# Shaping an antibody against an S4 domain protein

The target is an RNA-binding S4 domain-containing protein from Mycobacteriales.

Target sequence: MVDVVIRDEMIRLGQFVKLAGAVESGAMAKEAIAEGLVEVNGEVCCQRGRQLHVGDVVAVDGQFSVSGKKEVFRVSH

Starting antibody Fv, numbered sequentially along each chain: VH: QVQLVQSGAEVKKPGESVKVSCKASGYTLTYFEFHWVRQAPGQGLEWMGWIRLGNGKTQYNEKFKGRVTITADKSTSTAYMELSSLRSEDTAVYYCARLTAKRNYWGQGTTVTVSS VL: DIQMTQSPSSLSASVGDRVTITCKASQNILNSLAWYQQKPGKAPKLLISSASKLQSGVPSRFSGSGSGTDFTLTISSLQPEDFATYFCQQLYSFYLTFGQGTKVEIK

Computed backbone of the complex, before any changes:
């Protein structure tokens, strides 16, 4: 699990996946979310506008992640 | 409504090549991966590789390195898999597939028979 | 590579039996495991994703459990249409691997 620092109190899922560097581009973040390849707190989330707060956990499928394996990120300060 | 329709069965001799096509309909293909998976008679499934349609990037199973080439034509929504230097062990049903949790679709399979 | 080992390789069962099939990964794959059903001459059909998430249109007698390295597919009461081969698949990495399959036959 990798902690990802955000500046504000909230970040949207699409922005967070890009900020975390989990995928190659914003276009891929959008499609990964739409295709059910991203989880929030263990549940698939297809809404790139989903609001995330400190302590939320985001996972990105290994087929789309930059590392080529499932990656798990936590929203932090 | 999504269909993956593959080209017909092929009979080949050792040393030849085969090219299998997979046409998608009812679905707009963008950055999604197209996988190729084969199944020899009485055997399990074996992943061959994928192509990412949005940018043309590919990944291959090392077992097939140098013998498999996966390509795509976005204008016709068609992916292709070419396997060269065929051997009898390559006799199998070849599938194209989309393998995400939300979009799991398989072609009908293409039987390739390699015999001397 | 992540090796996926299924057991048993085959089993014989009667309609109404409870069937359990196991799948073991050679390393931690979190919950990134799928179960497929395949009938002769047909492509695989996805039953369960993310180890336990039942797919739309799949009967509730199918269930999946496990995480990490050990996973189980359960059919609570076997029906005539369930005689098939079942495969697990890891989706943890882009380099996909499948279990060898478990053939479920009528007794």
């Amino acid at each position: 699990m990798v902690d990802v620092v955000i500046r504000d109190e909230m970040i949207r899922l699409g922005q967070f996946v890009k900020l975390a560097g989990a995928v190659e581009s914003g276009a891929m973040a959008k499609e990964a979310i739409a295709e059910g390849l991203v989880e929030v707190n263990g549940e698939v989330c297809c809404q790139r506008g989903r609001q995330l707060h400190v302590g939320d956990v985001v996972a990105v499928d290994g087929q789309f992640s930059v590392s080529g394996k499932k990656e798990v990120f936590r929203v932090s300060h | 409504q999504v269909q993956l329709v593959q080209s017909g069965a092929e009979v080949k001799k050792p040393g030849e090549s085969v090219k299998v096509s997979c046409k998608a309909s009812g679905y707009t293909l963008t950055y999604f991966e197209f996988h190729w998976v084969r199944q020899a008679p009485g055997q399990g499934l074996e992943w061959m590789g994928w192509i990412r349609l949005g940018n043309g990037k590919t990944q291959y199973n090392e077992k097939f390195k140098g013998r498999v080439t996966i390509t795509a034509d976005k204008s016709t929504s068609t992916a292709y898999m070419e396997l060269s230097s065929l051997r009898s062990e390559d006799t199998a049903v070849y599938y194209c597939a989309r393998l995400t949790a939300k979009r799991n679709y398989w072609g009908q399979g293409t039987t390739v028979t390699v015999s001397s | 590579d992540i090796q996926m080992t299924q057991s048993p390789s085959s089993l014989s069962a009667s309609v109404g039996d409870r069937v359990t099939i196991t799948c073991k990964a050679s390393q931690n794959i979190l919950n990134s495991l799928a179960w497929y059903q395949q009938k002769p001459g047909k492509a695989p059909k996805l039953l369960i994703s993310s180890a336990s998430k039942l797919q739309s249109g799949v009967p509730s007698r199918f269930s999946g459990s496990g995480s990490g390295t050990d996973f189980t597919l359960t059919i609570s009461s076997l029906q005539p249409e369930d005689f098939a081969t079942y495969f697990c698949q890891q989706l943890y990495s882009f380099y996909l691997t499948f279990g060898q399959g478990t053939k479920v036959e009528i007794k």

None of these antibodies has been made or tested, so every structure and outcome here is a prediction.

## The heavy-chain loops and light-chain CDR-L3

Problem 1: How does the starting design respond to heavy-chain Y31W and L99F plus light-chain F94L?

Solution: The variant is far inferior by the score, so the starting design remains the parent sequence, the best so far. Originally, heavy-chain Y31 rests against target helix residues A27, M28 and E31, while the other two positions form backbone hydrogen bonds to target Q63 and G68. The variant cannot be placed reliably, leaving the cause unclear.

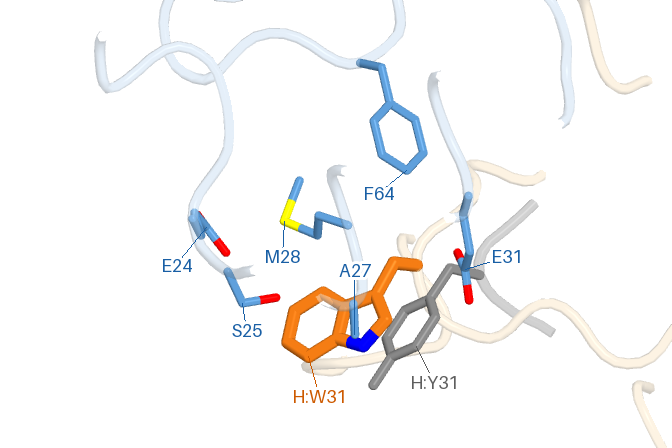
Heavy-chain Y31W near target A27, M28 and E31, with the old side chain gray, the new one orange and target residues blue. Throughout, dashed lines are the polar contacts of just the one model drawn; the text follows the consensus of the predictions, so the two can differ.

Problem 2: What does heavy-chain L29S do in CDR-H1?

Solution: It scores about the same and is not kept. Leucine has no stable target contact, whereas serine hydrogen-bonds to target E31. Heavy-chain T30 and Y31 lose their bonds to that glutamate, which may cancel the gain.

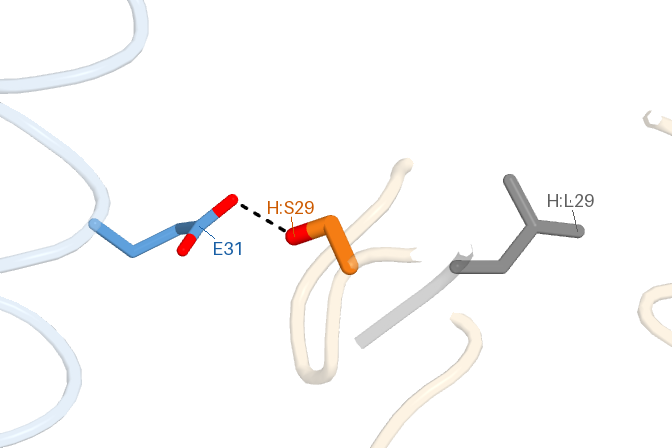
Heavy-chain L29S beside target E31.

Problem 3: What about heavy-chain Y31F and K57R with light-chain F94Y?

Solution: The score is roughly level, and the parent sequence stays. These conservative swaps preserve their contacts: heavy-chain F31 still covers the helix, adding target F64, heavy-chain R57 keeps the salt bridge to target E24, and light-chain Y94 holds target G68.

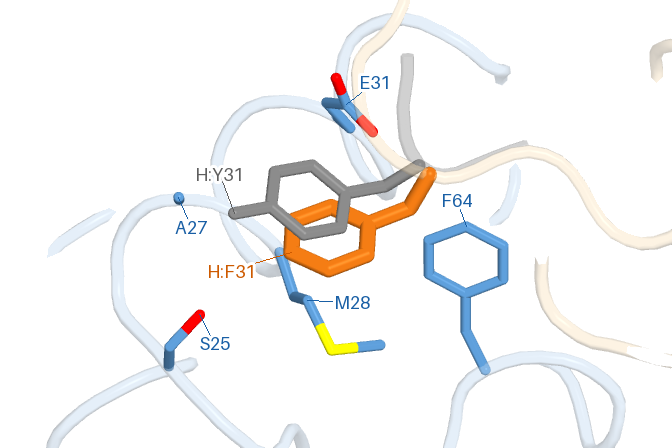
Heavy-chain Y31F with target A27, M28, E31 and F64.

Problem 4: How do heavy-chain F32A and R52N fare with light-chain F94E?

Solution: By the score, this set is far inferior and is dropped. It removes the heavy-chain F32 ring from target E31 and E35, takes away the heavy-chain R52 charge that pairs with target E24, and puts an acid where a ring met target G68. No dependable complex emerges, and any of these could be responsible.

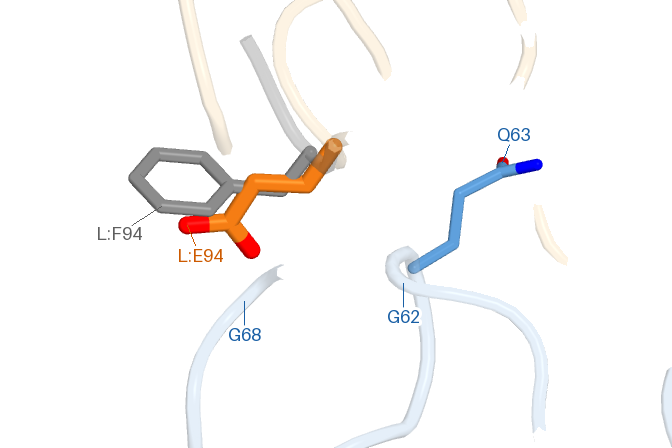
Light-chain F94E with target G62, Q63 and G68.

Problem 5: What follows from heavy-chain Y31K and R98S?

Solution: The pair roughly ties with the parent sequence, which is retained. Lysine touches target E31 but leaves A27 and M28, and serine gives up the salt bridge to target E35. New contacts, from heavy-chain R52 to target F64 and light-chain S93 to target Q63, may compensate.

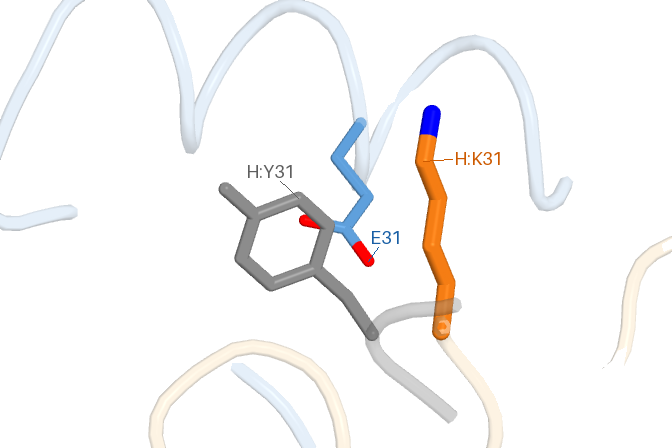
Heavy-chain Y31K beside target E31, with the old binder laid onto the new pose.

Problem 6: What happens with light-chain L91K, S93T and F94Y, all in CDR-L3?

Solution: The score hardly moves, and none is adopted. Light-chain positions 91 and 93 only graze the target before and after. Position 94 bonds to target G68 through its backbone, which tyrosine offers just as phenylalanine does.

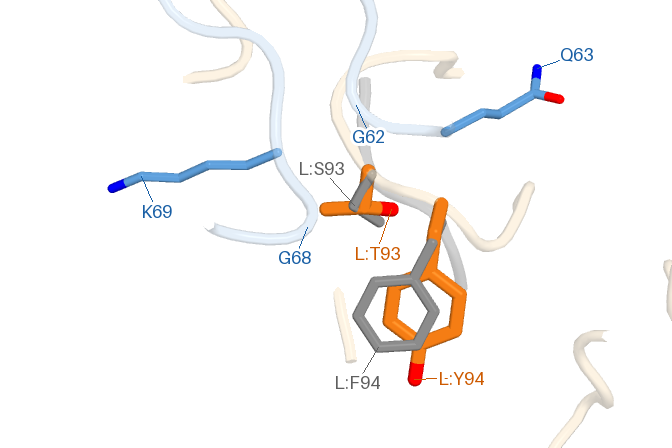
Light-chain F94Y and S93T with target G62, Q63, G68 and K69.

Problem 7: Where do heavy-chain L29S, E33P and A101S lead?

Solution: This design is far superior by the score and becomes the parent sequence. Heavy-chain S29 again bonds to target E31. In CDR-H3, where alanine only brushed target G36, S101 bonds to target D61 through both backbone and side chain. Heavy-chain P33 keeps contact with target Q63 but leaves F64.

Proline may stiffen CDR-H1, and it removes a negative charge facing an acidic site. Since L29S alone was neutral, the other swaps probably matter, though neither is isolated.

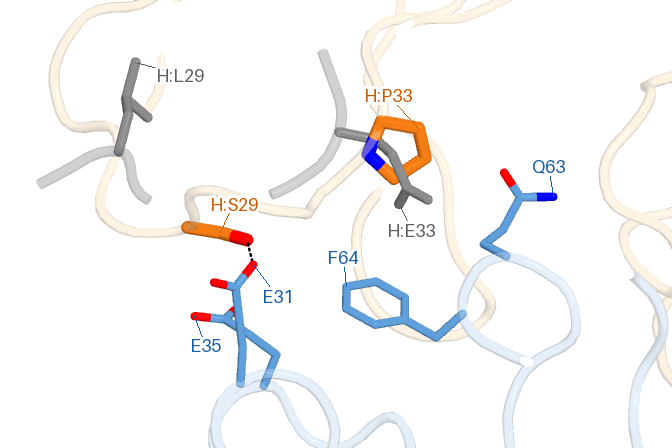
Heavy-chain E33P and L29S with target E31, E35, Q63 and F64.

## The target helix and the loop from Q63 to K70

Problem 8: How does this parent sequence take heavy-chain T30Y and Y31L with light-chain Y92W?

Solution: The result is far inferior by the score and is discarded. Heavy-chain positions 30, 31 and 32 all lose backbone hydrogen bonds to target E31, and L31 misses target F64. Light-chain W92 preserves the tyrosine's contacts, so disruption of CDR-H1 seems the likelier cause.

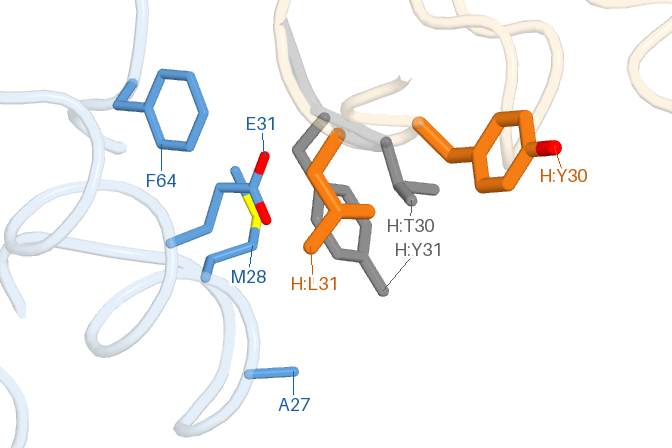
Heavy-chain Y31L and T30Y with target A27, M28, E31 and F64.

Problem 9: What is the effect of light-chain Y92Q alone?

Solution: Glutamine is inferior by the score, so tyrosine stays. The backbone bond to target K70 survives, but packing against target K69 and K70 disappears. A broad aromatic ring probably suits the lysines' long hydrocarbon stems better than a flexible amide does.

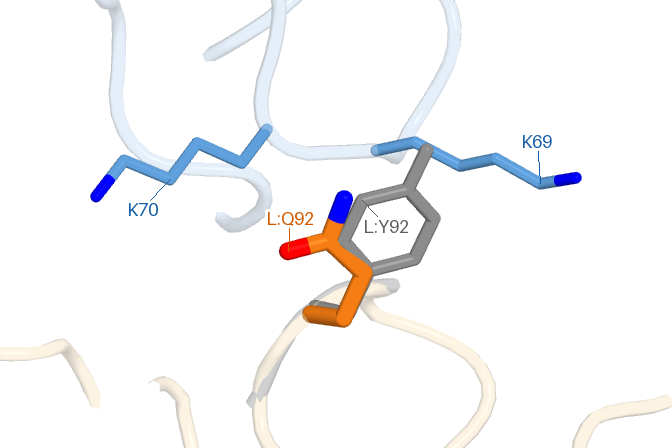
Light-chain Y92Q beside target K69 and K70.

Problem 10: How does heavy-chain L99I combine with light-chain S93L?

Solution: The pair is inferior by the score and is set aside. Heavy-chain position 99 skims target Q63 either way. Light-chain position 93 trades its backbone bond to Q63 for packing against target K69, and heavy-chain F32 loses its bond to target E31. These changes do not single out either swap.

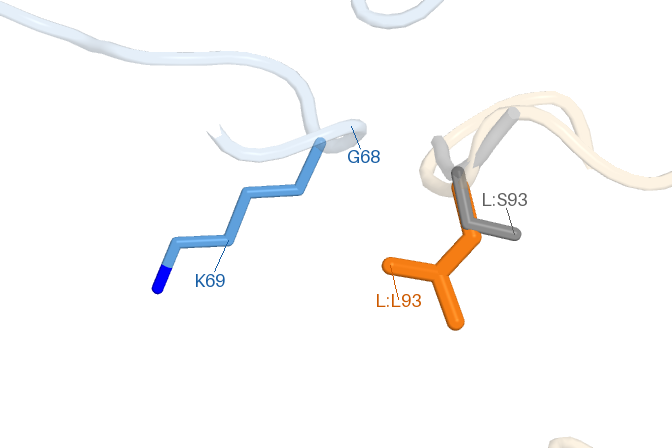
Light-chain S93L with target G68 and K69.

Problem 11: What comes of heavy-chain Y31T and light-chain N31Q?

Solution: By the score, they are inferior to the parent sequence, which stands. Threonine touches target M28 and bonds to E31, but cannot span A27 and F64 as tyrosine does. Glutamine loses the asparagine's hydrogen bond to target K70. Either loss may contribute, although step 5 tolerated losing the ring.

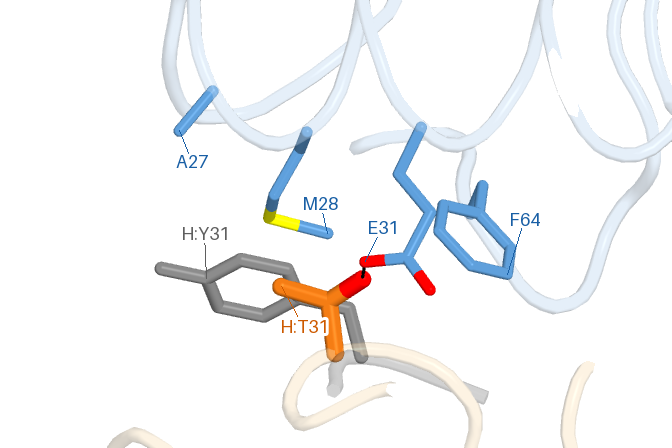
Heavy-chain Y31T with target A27, M28, E31 and F64.

Problem 12: What does light-chain L96D do in CDR-L3?

Solution: This single swap is far inferior by the score and is rejected. Leucine only brushes target Q63, and aspartate makes no lasting contact. Heavy-chain F32 also loses its bond to target E31, but the contacts hardly explain so large a drop. This part of CDR-L3 often packs against the heavy chain, where a buried charge could unsettle the loops.

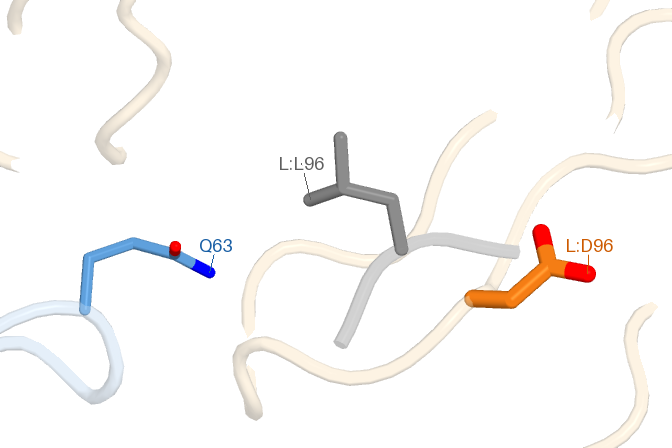
Light-chain L96D near target Q63.

## The target's acidic side chains

Problem 13: How do heavy-chain T30W and light-chain N31Y compare with the parent sequence?

Solution: They are about even by the score and are not carried forward. Heavy-chain W30 keeps the backbone bond to target E31, so bulk alone at this position is unlikely to explain step 8. Light-chain Y31 shifts its hydrogen bond from target K70 to E39 and lies against both. Lost heavy-chain packing at target M28 and Q63 may offset that.

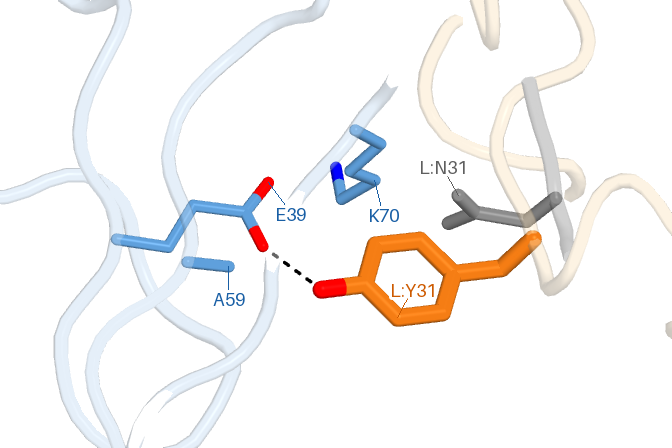
Light-chain N31Y with target E39, A59 and K70.

Problem 14: What results from heavy-chain K57Y in CDR-H2 and R103E in CDR-H3?

Solution: The design is far inferior by the score, leaving the parent sequence in place. Salt bridges to target E24 and E35 vanish, and heavy-chain E103 sits near the like-charged E35. Heavy-chain S101 also lets go of target D61. Poorer charge matching is a plausible reason, though each swap's share is unknown.

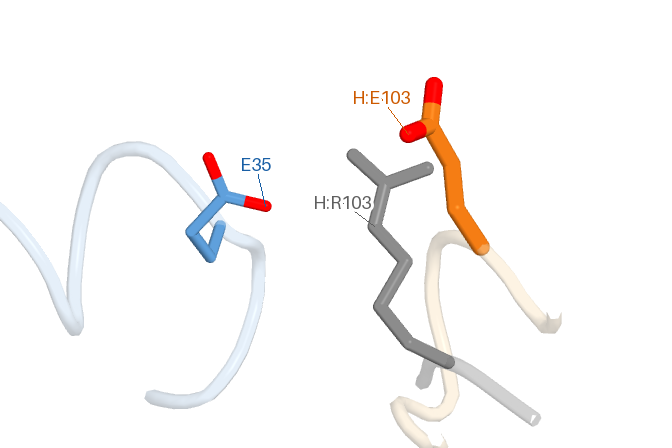
Heavy-chain R103E beside target E35.

## Around target F64, G68 and E31

Problem 15: What happens with heavy-chain F32L in CDR-H1?

Solution: Leucine is superior by the score and joins the parent sequence. Phenylalanine touches target L37 and F64 and makes a backbone bond to E31, while leucine keeps only the F64 contact. The contacts do not explain the gain, but a smaller hydrophobic side chain may fit with less strain. The lost bond, also missing in several inferior variants, appears dispensable here.

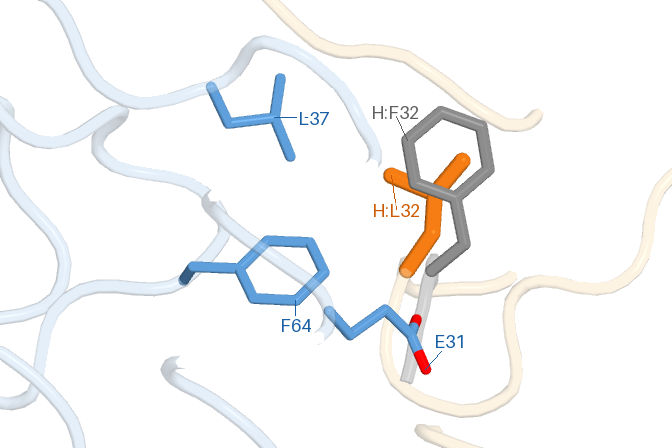
Heavy-chain F32L with target E31, L37 and F64.

Problem 16: How do light-chain F94I and Y95L fare in CDR-L3?

Solution: Together they are superior by the score, and both enter the parent sequence. Isoleucine retains the ring's packing against target Q63 and G68, along with the backbone bond to G68. Light-chain position 95 has no stable target contact either way. Elsewhere, heavy-chain K102 moves from target L37 to G36, and heavy-chain P33 and light-chain S93 lose contacts with Q63. The benefit may come from loop shape and cannot be assigned to one swap.

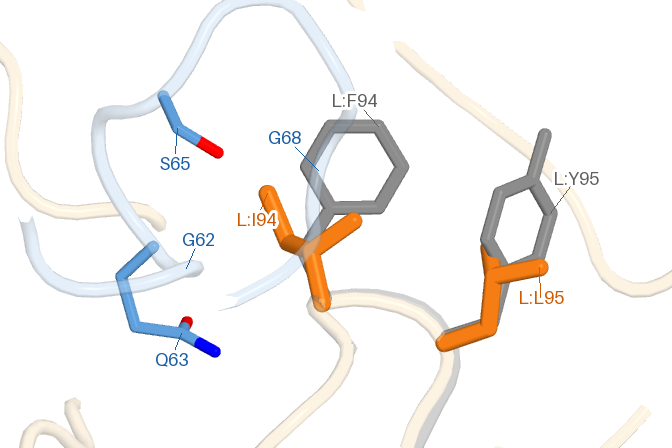
Light-chain F94I and Y95L with target G62, Q63, S65 and G68.

Problem 17: What does heavy-chain T30R change?

Solution: The score is essentially unchanged, so threonine remains. Arginine loses the side-chain hydrogen bond to target E31 but keeps the backbone one, suggesting that the backbone matters more here.

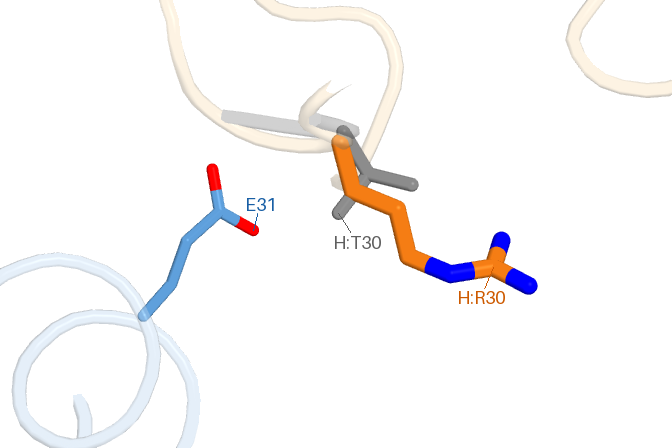
Heavy-chain T30R beside target E31.

## The whole interface

The best design comes from step 16 and is far superior to the start by the score, with a confidently predicted interface. It carries heavy-chain L29S, F32L, E33P and A101S, plus light-chain F94I and Y95L.

Final sequence: VH: QVQLVQSGAEVKKPGESVKVSCKASGYTSTYLPFHWVRQAPGQGLEWMGWIRLGNGKTQYNEKFKGRVTITADKSTSTAYMELSSLRSEDTAVYYCARLTSKRNYWGQGTTVTVSS VL: DIQMTQSPSSLSASVGDRVTITCKASQNILNSLAWYQQKPGKAPKLLISSASKLQSGVPSRFSGSGSGTDFTLTISSLQPEDFATYFCQQLYSILLTFGQGTKVEIK

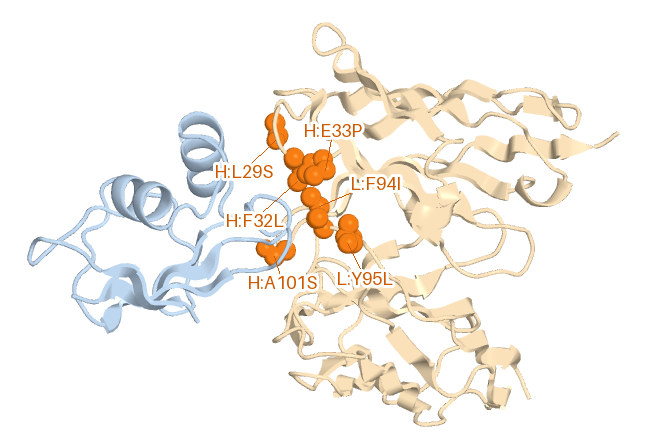
The final complex, with the target pale blue, the binder pale orange and side chains that differ from the start as orange spheres.

The predictions favor a binder that meets this target's acids with hydrogen-bond donors and positive charges. Heavy-chain S29, T30 and the Y31 backbone engage target E31, heavy-chain S101 bonds to target D61, and heavy-chain K57 and R103 pair with target E24 and E35. The largest predicted gain combines the two serines with proline in place of heavy-chain E33.

For packing, they favor leucine over phenylalanine at heavy-chain 32, against target F64, and an aromatic ring at light-chain 92, against target K69 and K70. Heavy-chain Y31 covers the helix, though phenylalanine and lysine are tolerated in some combinations, and heavy-chain H35 and R52 supply hydrogen bonds to target Q63. Aliphatic side chains are favored as a pair at light-chain 94 and 95, with the backbone bond to target G68 intact.

The predictions argue against an acid at light-chain 96, even though that position scarcely meets the target. They also disfavor combinations that pull the CDR-H1 backbone wholly away from target E31, or that strip the positive charges from heavy-chain 57 and 103 while setting an acid beside target E35.